# Fitting a nanobody to a winged helix-turn-helix domain

How does a binder cover a surface that is part oily and part charged? Nonpolar side chains benefit from being buried, while charged ones give up their water only at a cost. The site considered here, on a winged helix-turn-helix DNA-binding domain from Halobacteria, mixes both kinds across its helices and loops.

The target sequence is: MSTSTADEQATAAEEPLTETEYRERLRELPPSAKLVAKVLETDSPLSQGQLAEESLLPDRTVRYALNRLEDVDLVESRYSFRDARKQVYSLNH

The starting binder, a 121-residue nanobody, is: QVQLQESGGGLVQPGGSLRLSCAASGFTFSRYVTSWVRQAPGEGREWVSTISYDGSITYYADSVEGRFTIARDNVKNTLYLLMDSLKSDDTAVYYCARKALPRGGYLRLYWGQGTQVTVSS

Folding the sequences together gives this model.
Amino acid sequence: MSTSTADEQATAAEEPLTETEYRERLRELPPSAKLVAKVLETDSPLSQGQLAEESLLPDRTVRYALNRLEDVDLVESRYSFRDARKQVYSLNH
Amino acid sequence: QVQLQESGGGLVQPGGSLRLSCAASGFTFSRYVTSWVRQAPGEGREWVSTISYDGSITYYADSVEGRFTIARDNVKNTLYLLMDSLKSDDTAVYYCARKALPRGGYLRLYWGQGTQVTVSS
Repeated sequence: MSTSTADEQATAAEEPLTETEYRERLRELPPSAKLVAKVLETDSPLSQGQLAEESLLPDRTVRYALNRLEDVDLVESRYSFRDARKQVYSLNH
Repeated sequence: QVQLQESGGGLVQPGGSLRLSCAASGFTFSRYVTSWVRQAPGEGREWVSTISYDGSITYYADSVEGRFTIARDNVKNTLYLLMDSLKSDDTAVYYCARKALPRGGYLRLYWGQGTQVTVSS
């Protein structure tokens, strides 16, 4: 009698977005969000201020872009341990 | 040494067009995000447009979107600003800009001497 059962547990750890999913979500976003994402593709994690420096965008534009990226789960944020009021961002990719 | 040299400015009538150029040298142009900024008489500098290092993404200030086009040629190390439908409010000295300090430092910009754009009327 076989005890090899079909009840294999799926212990799903959430996987990162596939490249196709990432590009599809990004395609629908405004150019400011695409630019911020492109900066994060090459240099991550970065704070909002560092993103403004790297993208040469106004601070308000970077904040808007990050909000749009967060709305579709393309970036994640965490608090910097060195400065608890400061968030840093990286791609969910 | 990093050099940015703007050209192509001039006197135009309202509704006219100009093409600005920015020749870059002394650094690997294709590795840098670059921007146009402008300064009208008696005012601070105003950001105009930014382009990603490979040219694939552009973004514009609301005041110029739909009228201006930023572009770059990474083979010729040149940044462009194509300006259409010019208005008197566009009168300014135009500068191309690049980040001056490595990531993590205080942000400063390299820019050239600028090129004057005057829209008469």

Every structure and binding effect described here is computed, not measured. Numbering runs sequentially along each chain rather than by an antibody scheme, and CDR1, CDR2 and CDR3 are the nanobody's three binding loops. Each variant is made from, and compared with, the parent sequence, meaning the best design up to that point. Swaps are always in the binder.

1. Does K99D, in CDR3, leave predicted binding intact? No, it impairs it. The swap replaces a long, positive side chain with a short, negative one. Neither this variant nor the starting design settles into a reliable pose on the target, so no particular contact can explain the decline. The starting design remains the parent sequence.

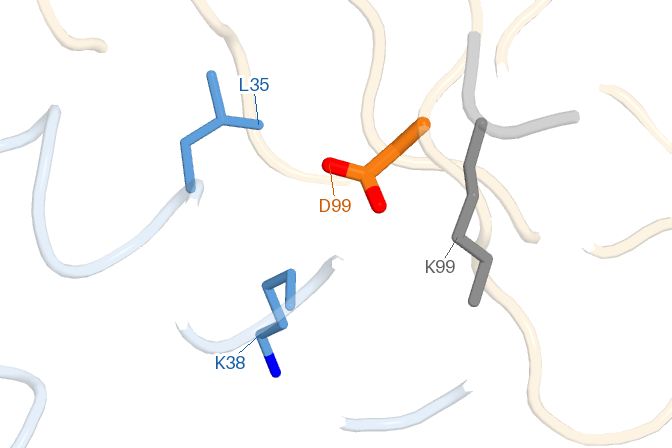
K99D near target L35 and K38, with the old binder laid onto the new pose; close-ups show the old side chain in gray, the new one in orange and target residues in blue. In every panel, a dashed line is a polar contact in that particular model; the text follows the consensus of the predictions, so the two can differ.

2. Does predicted binding rise after S35L/G104K? No, it falls. A small CDR1 serine becomes a bulky leucine, and a flexible CDR3 glycine becomes a charged lysine. The binder's placement is still uncertain, and the effects of the two swaps cannot be separated. Neither is kept.

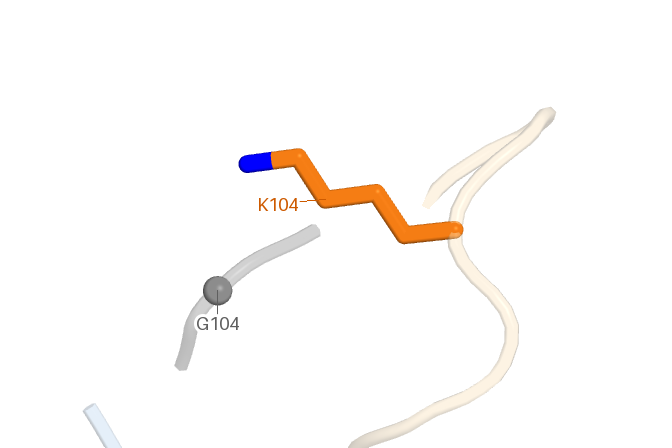
G104K, with the old binder laid onto the new pose and no target residue near enough to draw.

3. Does V33I/R103H tend to improve or spoil binding? It is predicted to improve it greatly. The complex now has a credible pose, in which I33 of CDR1 rests against target S55, while H103 of CDR3 has no steady partner. Isoleucine keeps valine's branched shape and adds one carbon, which may fill a small gap, though this pair alone cannot assign the credit. Both swaps enter the parent sequence.

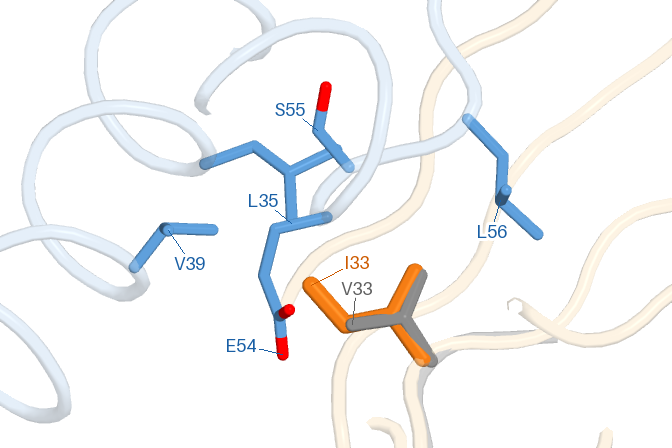
V33I beside target L35, V39, E54, S55 and L56.

4. Is K99L/L107D a stronger or a weaker binder than the parent sequence? A far weaker one, by prediction. In the parent's CDR3, K99 forms a salt bridge with target E54, and L107 lies against target E53. Removing a positive charge and adding a negative one beside two glutamates could make the approach repulsive, but the variant has no dependable pose to confirm this. Both swaps are dropped.

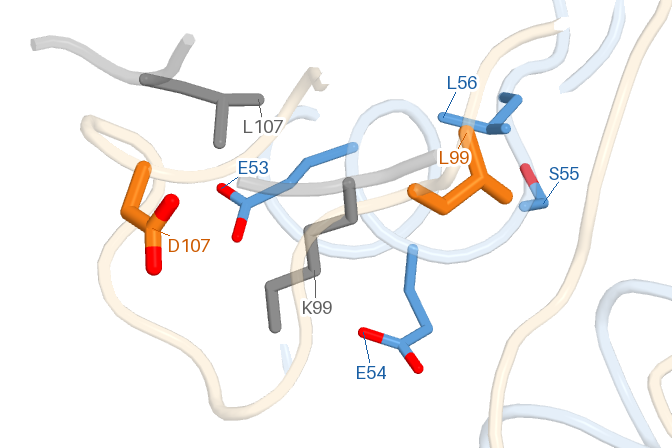
K99L/L107D laid onto the earlier design's pose, with target E53, E54, S55 and L56.

5. Might S52E be expected to bind more poorly? Yes, much poorer binding is expected. S52 in CDR2 only grazes target L35, and with glutamate there the binder can no longer be placed reliably. A larger, charged side chain is probably hard to accommodate beside that leucine, so even a lightly contacting position can be restrictive. Serine stays.

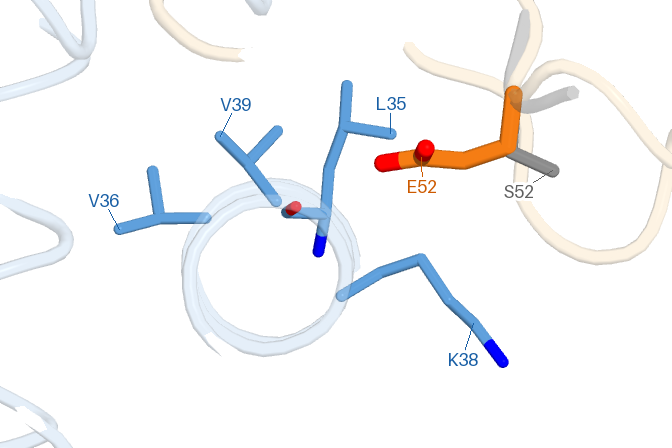
S52E laid onto the earlier design's pose, with target L35, V36, K38 and V39.

6. Is complex formation favored or disfavored by P102G? Neither, as predicted binding is about the same. This CDR3 position makes no lasting contact with the target as either proline or glycine. The two differ greatly in backbone freedom, which suggests that stiffness here matters little in this parent. Proline is retained.

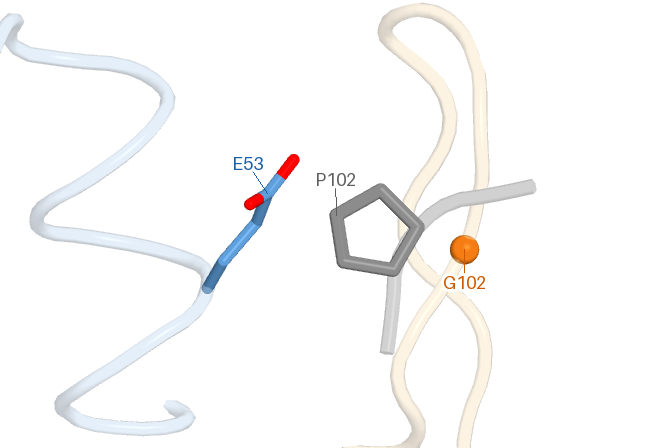
P102G near target E53.

7. Does K99G leave predicted binding intact? Yes, and it improves it. The salt bridge to target E54 disappears, and G99 merely brushes target E53, E54 and L56. Next door, however, binder A100 now packs against target E53 and forms a backbone-to-backbone hydrogen bond with it, while binder Y59 gains contact with target L35. Binder W47 and T50 lose their hydrogen bonds to the backbone of target L56. Removing the side chain plausibly lets CDR3 settle closer, which may be worth more than the salt bridge. K99G is carried forward.

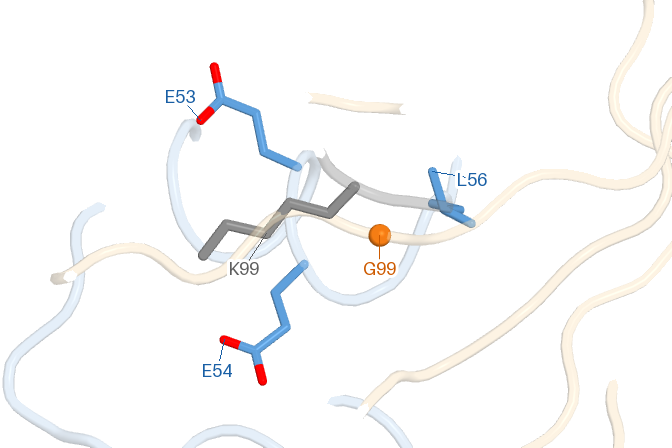
K99G beside target E53, E54 and L56.

8. Does predicted binding rise after H103R? No, it stays roughly flat. In the current parent, H103 leans on target D43, whereas the restored arginine only skims it. A positive side chain near an aspartate evidently does not guarantee a salt bridge. The tie also hints that V33I drove the gain in variant 3, although the background has since changed. The parent keeps histidine.

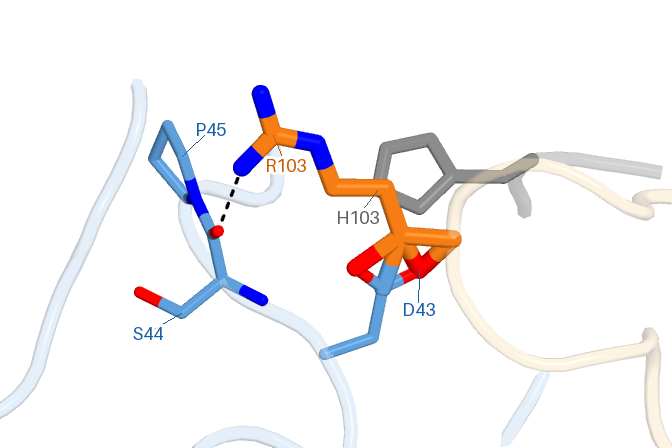
H103R beside target D43, S44 and P45.

9. Does S35D/G99R tend to improve or spoil binding? It is predicted to spoil it badly. In the parent, S35 of CDR1 sits against target L56, with binder G99 close by, whereas the variant has no trustworthy pose. Aspartate would put a charge against that leucine, and arginine would refill the space that glycine opened. Either could be responsible, and neither is kept.

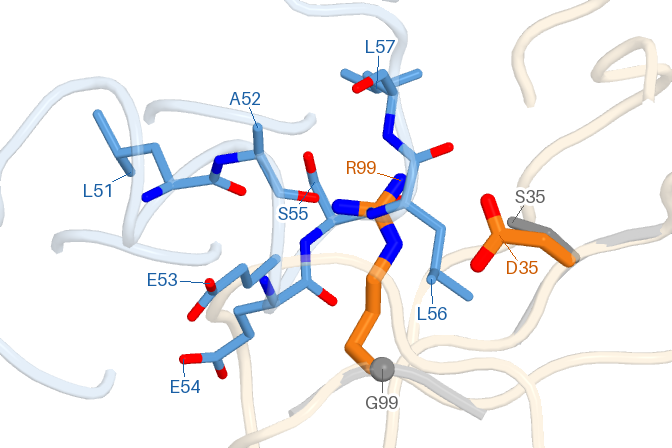
S35D/G99R laid onto the earlier design's pose, with target residues L51 through L57.

10. Is I57L a stronger or a weaker binder than the parent sequence? A much weaker one, as modelled. Binder I57 in CDR2 touches target P31, K34, L35 and K38. Leucine keeps the others but loses P31, and a regained hydrogen bond from binder W47 to the backbone of target L56 does not compensate. The two side chains are isomers, so the fit seems to depend on where the branch sits. Isoleucine stays.

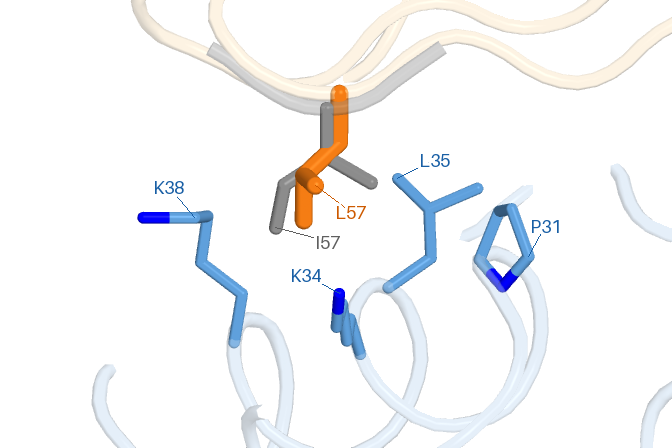
I57L among target P31, K34, L35 and K38.

11. Might I33T be expected to bind more poorly? Yes, far poorer binding is expected. Threonine gives up isoleucine's packing against target S55 and only just reaches target V39. A salt bridge appears between binder D54 and target K38 without rescuing the design. Threonine is also branched, but shorter and polar, so this position probably needs the reach of a nonpolar group. I33 is retained.

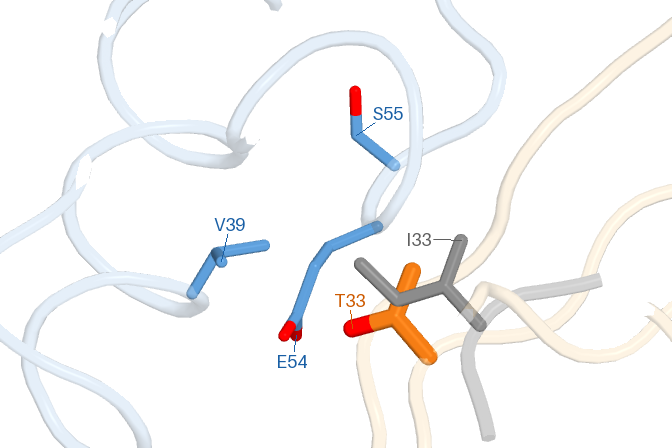
I33T beside target V39, E54 and S55.

12. Is complex formation favored or disfavored by H103G? Disfavored, according to the prediction. Glycine hydrogen-bonds to target D43 through its backbone, but histidine's packing against that residue is gone. Since arginine is tolerated with only a light touch, the cost may come from a looser loop as much as from lost contact. The parent sequence is unchanged.

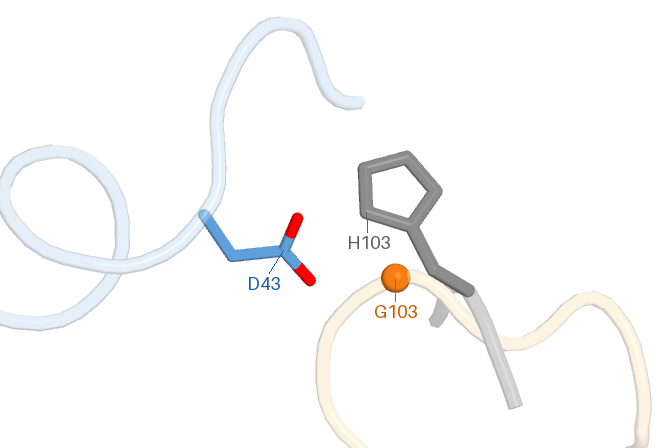
H103G beside target D43.

13. Does I33H/Y53S leave predicted binding intact? No, it impairs it severely. H33 contacts target V39 and E54 in place of S55. In CDR2, Y53 lies against target K38 and hydrogen-bonds to target E54, and serine does neither. Binder S52 and D54 pick up contacts with K38, and binder A100 shifts its packing from target E53 to E54. These rearrangements apparently cannot replace what the two original side chains supply. Both swaps are discarded.

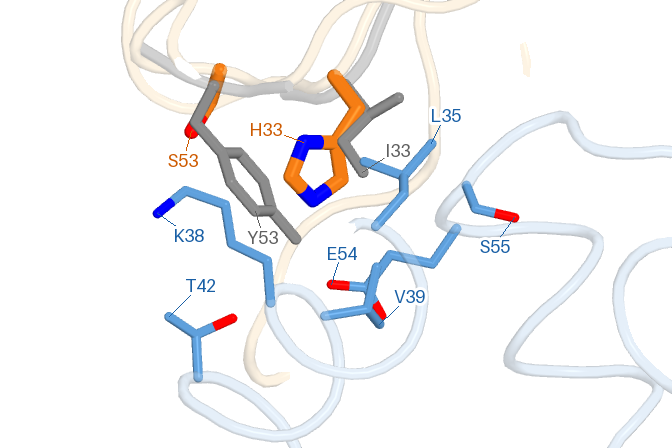
I33H/Y53S with target L35, K38, V39, T42, E54 and S55.

14. Does predicted binding rise after P102L? Yes, it rises. Unlike in variant 6, the parent's P102 now touches target L46, Q50 and E54. Leucine keeps the packing against L46 and Q50 and adds hydrogen bonds from its backbone to target D43 and E54. Binder Y53 also gains contact with target V39 and T42, and binder L101 with target D43. Leucine offers both the backbone NH that proline lacks and the nonpolar bulk that glycine lacks, which may explain the gain. P102L joins the parent sequence.

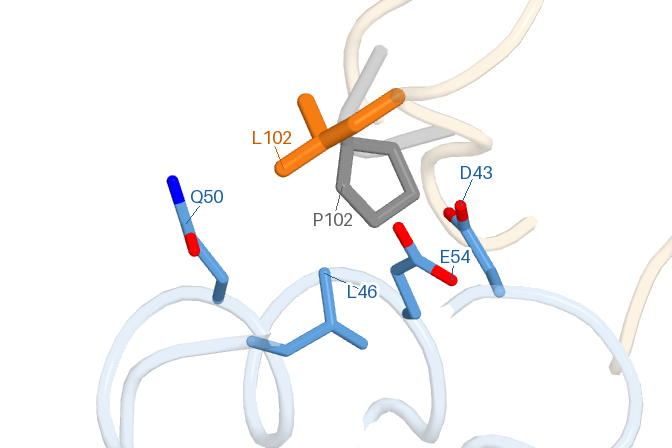
P102L among target D43, L46, Q50 and E54.

15. Does I33L/H103L tend to improve or spoil binding? It tends to spoil it in the prediction. L33 touches target V39 and S55, just as I33 does in this parent. L103, however, loses all of histidine's hydrogen bonding and packing with target D43, and the new contacts of binder Y53 and L101 vanish. That points toward position 103, though the altered branching at 33 could contribute. Neither swap is kept.

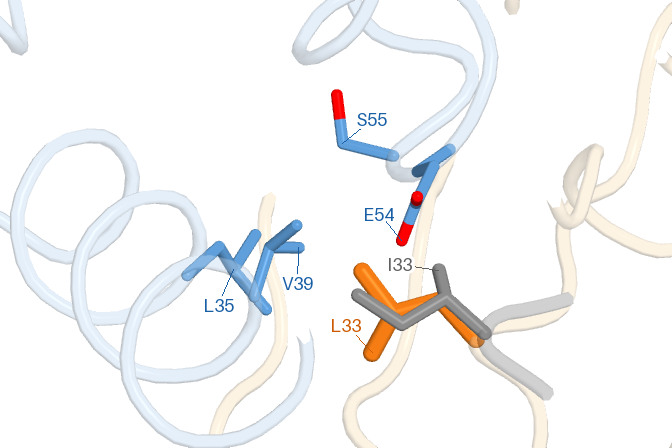
I33L beside target L35, V39, E54 and S55.

16. Is H103R/L107E a stronger or a weaker binder than the parent sequence? A stronger one, by prediction. R103 keeps the packing and backbone hydrogen bond with target D43, and trades histidine's side-chain bond for one to the backbone of target T42. Position 107 has no steady target contact before or after. Elsewhere, binder Y106 gains a hydrogen bond to target E53 and binder L102 packs against target E54, while binder L101 leaves target D43. CDR3 seems to resettle as a whole, and neither swap is isolated in this parent. Both are carried forward.

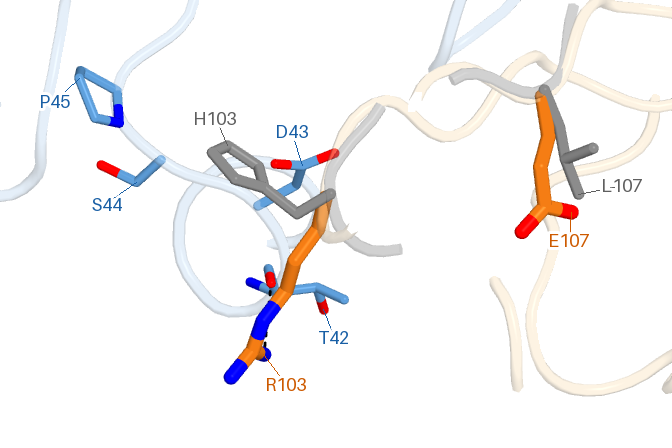
H103R/L107E with target T42, D43, S44 and P45.

17. Might T50W be expected to bind more poorly? Yes, poorer binding is expected. T50 in CDR2 fits against target L35 and L57 and hydrogen-bonds to the backbone of target S55. Tryptophan instead bonds to the backbone of target L56 and lies against L56 and L57, while the binder's framework residue W47 loses its hold on target L57 and P58. The large ring probably crowds out its neighbor. Threonine stays.

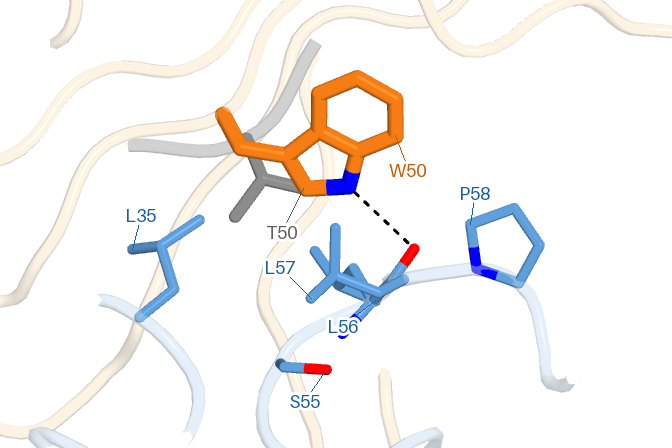
T50W beside target L35, S55, L56, L57 and P58.

18. Is complex formation favored or disfavored by Y53W/A100Q? It is predicted to be disfavored. W53 reaches target V39 and T42 as well as K38, Q100 preserves alanine's contacts with target E53, and binder S52 and D54 engage target K38. In exchange, binder T50 loses target S55 and L57, and binder L102 loses target L46. The added bulk may tilt the binder away from more useful contacts, though either swap could be the cause. Both are dropped.

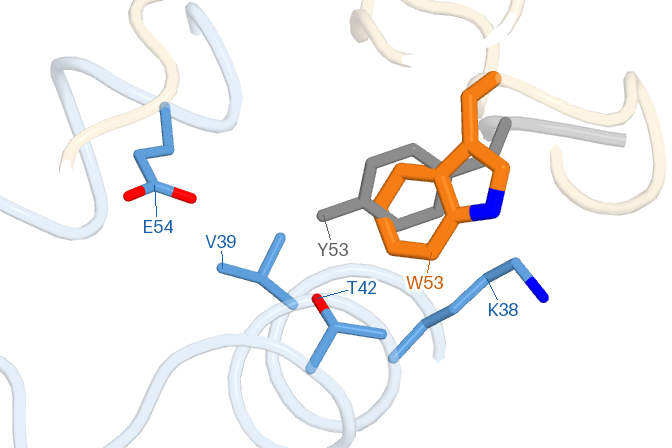
Y53W beside target K38, V39, T42 and E54.

19. Does S35L/T58N leave predicted binding intact? No, it impairs it greatly. In the parent, S35 rests against target L56, while T58 in CDR2 hardly reaches target P31. The variant cannot be placed with confidence. Crowding at position 35 is a plausible cause, since every variant that enlarges this serine fares worse, but each also carries a second swap. The parent sequence stands.

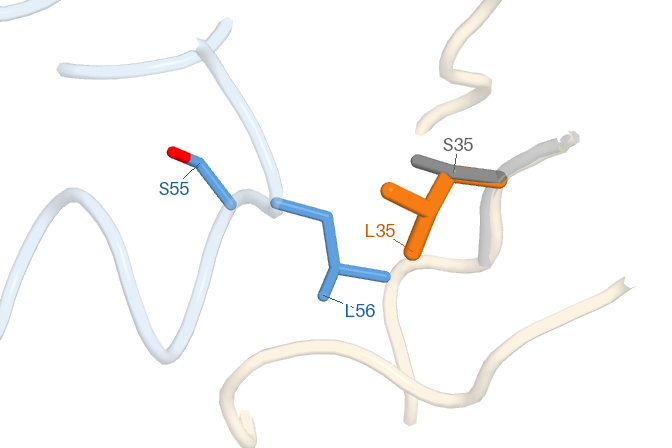
S35L laid onto the earlier design's pose, with target S55 and L56.

The best design overall is variant 16, which has a confidently modelled interface and is predicted to bind far better than the start. It carries V33I/K99G/P102L/L107E, with position 103 back at its original arginine.

Its sequence is: QVQLQESGGGLVQPGGSLRLSCAASGFTFSRYITSWVRQAPGEGREWVSTISYDGSITYYADSVEGRFTIARDNVKNTLYLLMDSLKSDDTAVYYCARGALLRGGYERLYWGQGTQVTVSS

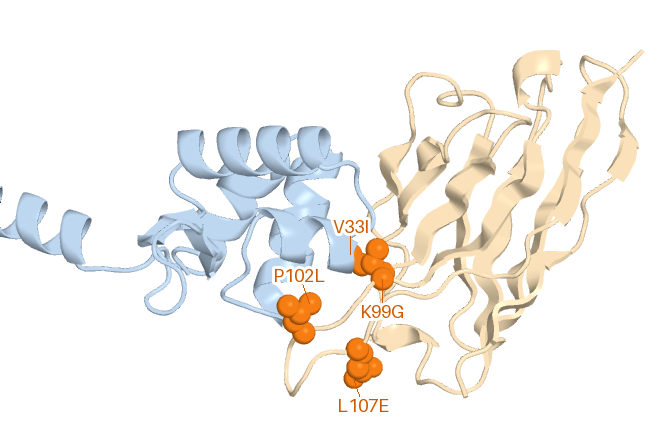
The whole final complex, with the target in pale blue, the binder in pale orange and the side chains that differ from the start as orange spheres.

What does this target want from a binder? The predictions favor closely fitted packing from CDR1 and CDR2: isoleucine at 33 against target S55, isoleucine at 57 against target P31, K34, L35 and K38, and tyrosine at 53 over target K38. Binder Y59 covers target P31, S32, L35 and T61. Binder S35, A97 and L109 surround target L56, while W47 and a compact T50 hold the target's neighboring L57.

In CDR3, the predictions favor meeting the target's acidic residues with hydrogen bonds, many of them from the backbone. Glycine at 99 appears to let binder A100 pair with target E53, which binder Y106 also reaches. Leucine at 102 combines packing with bonds to target D43 and E54, and arginine or histidine suits 103 beside D43. Glutamate at 107 belongs to the best design, though no direct contact explains its role.

The predictions argue against glutamate at 52, threonine at 33, leucine at 57, glycine at 103 and tryptophan at 50, and less certainly against anything larger than serine at 35. They also give little reason to chase salt bridges: the one to target E54 proves dispensable, and the one to target K38 is gained only by variants expected to bind more weakly.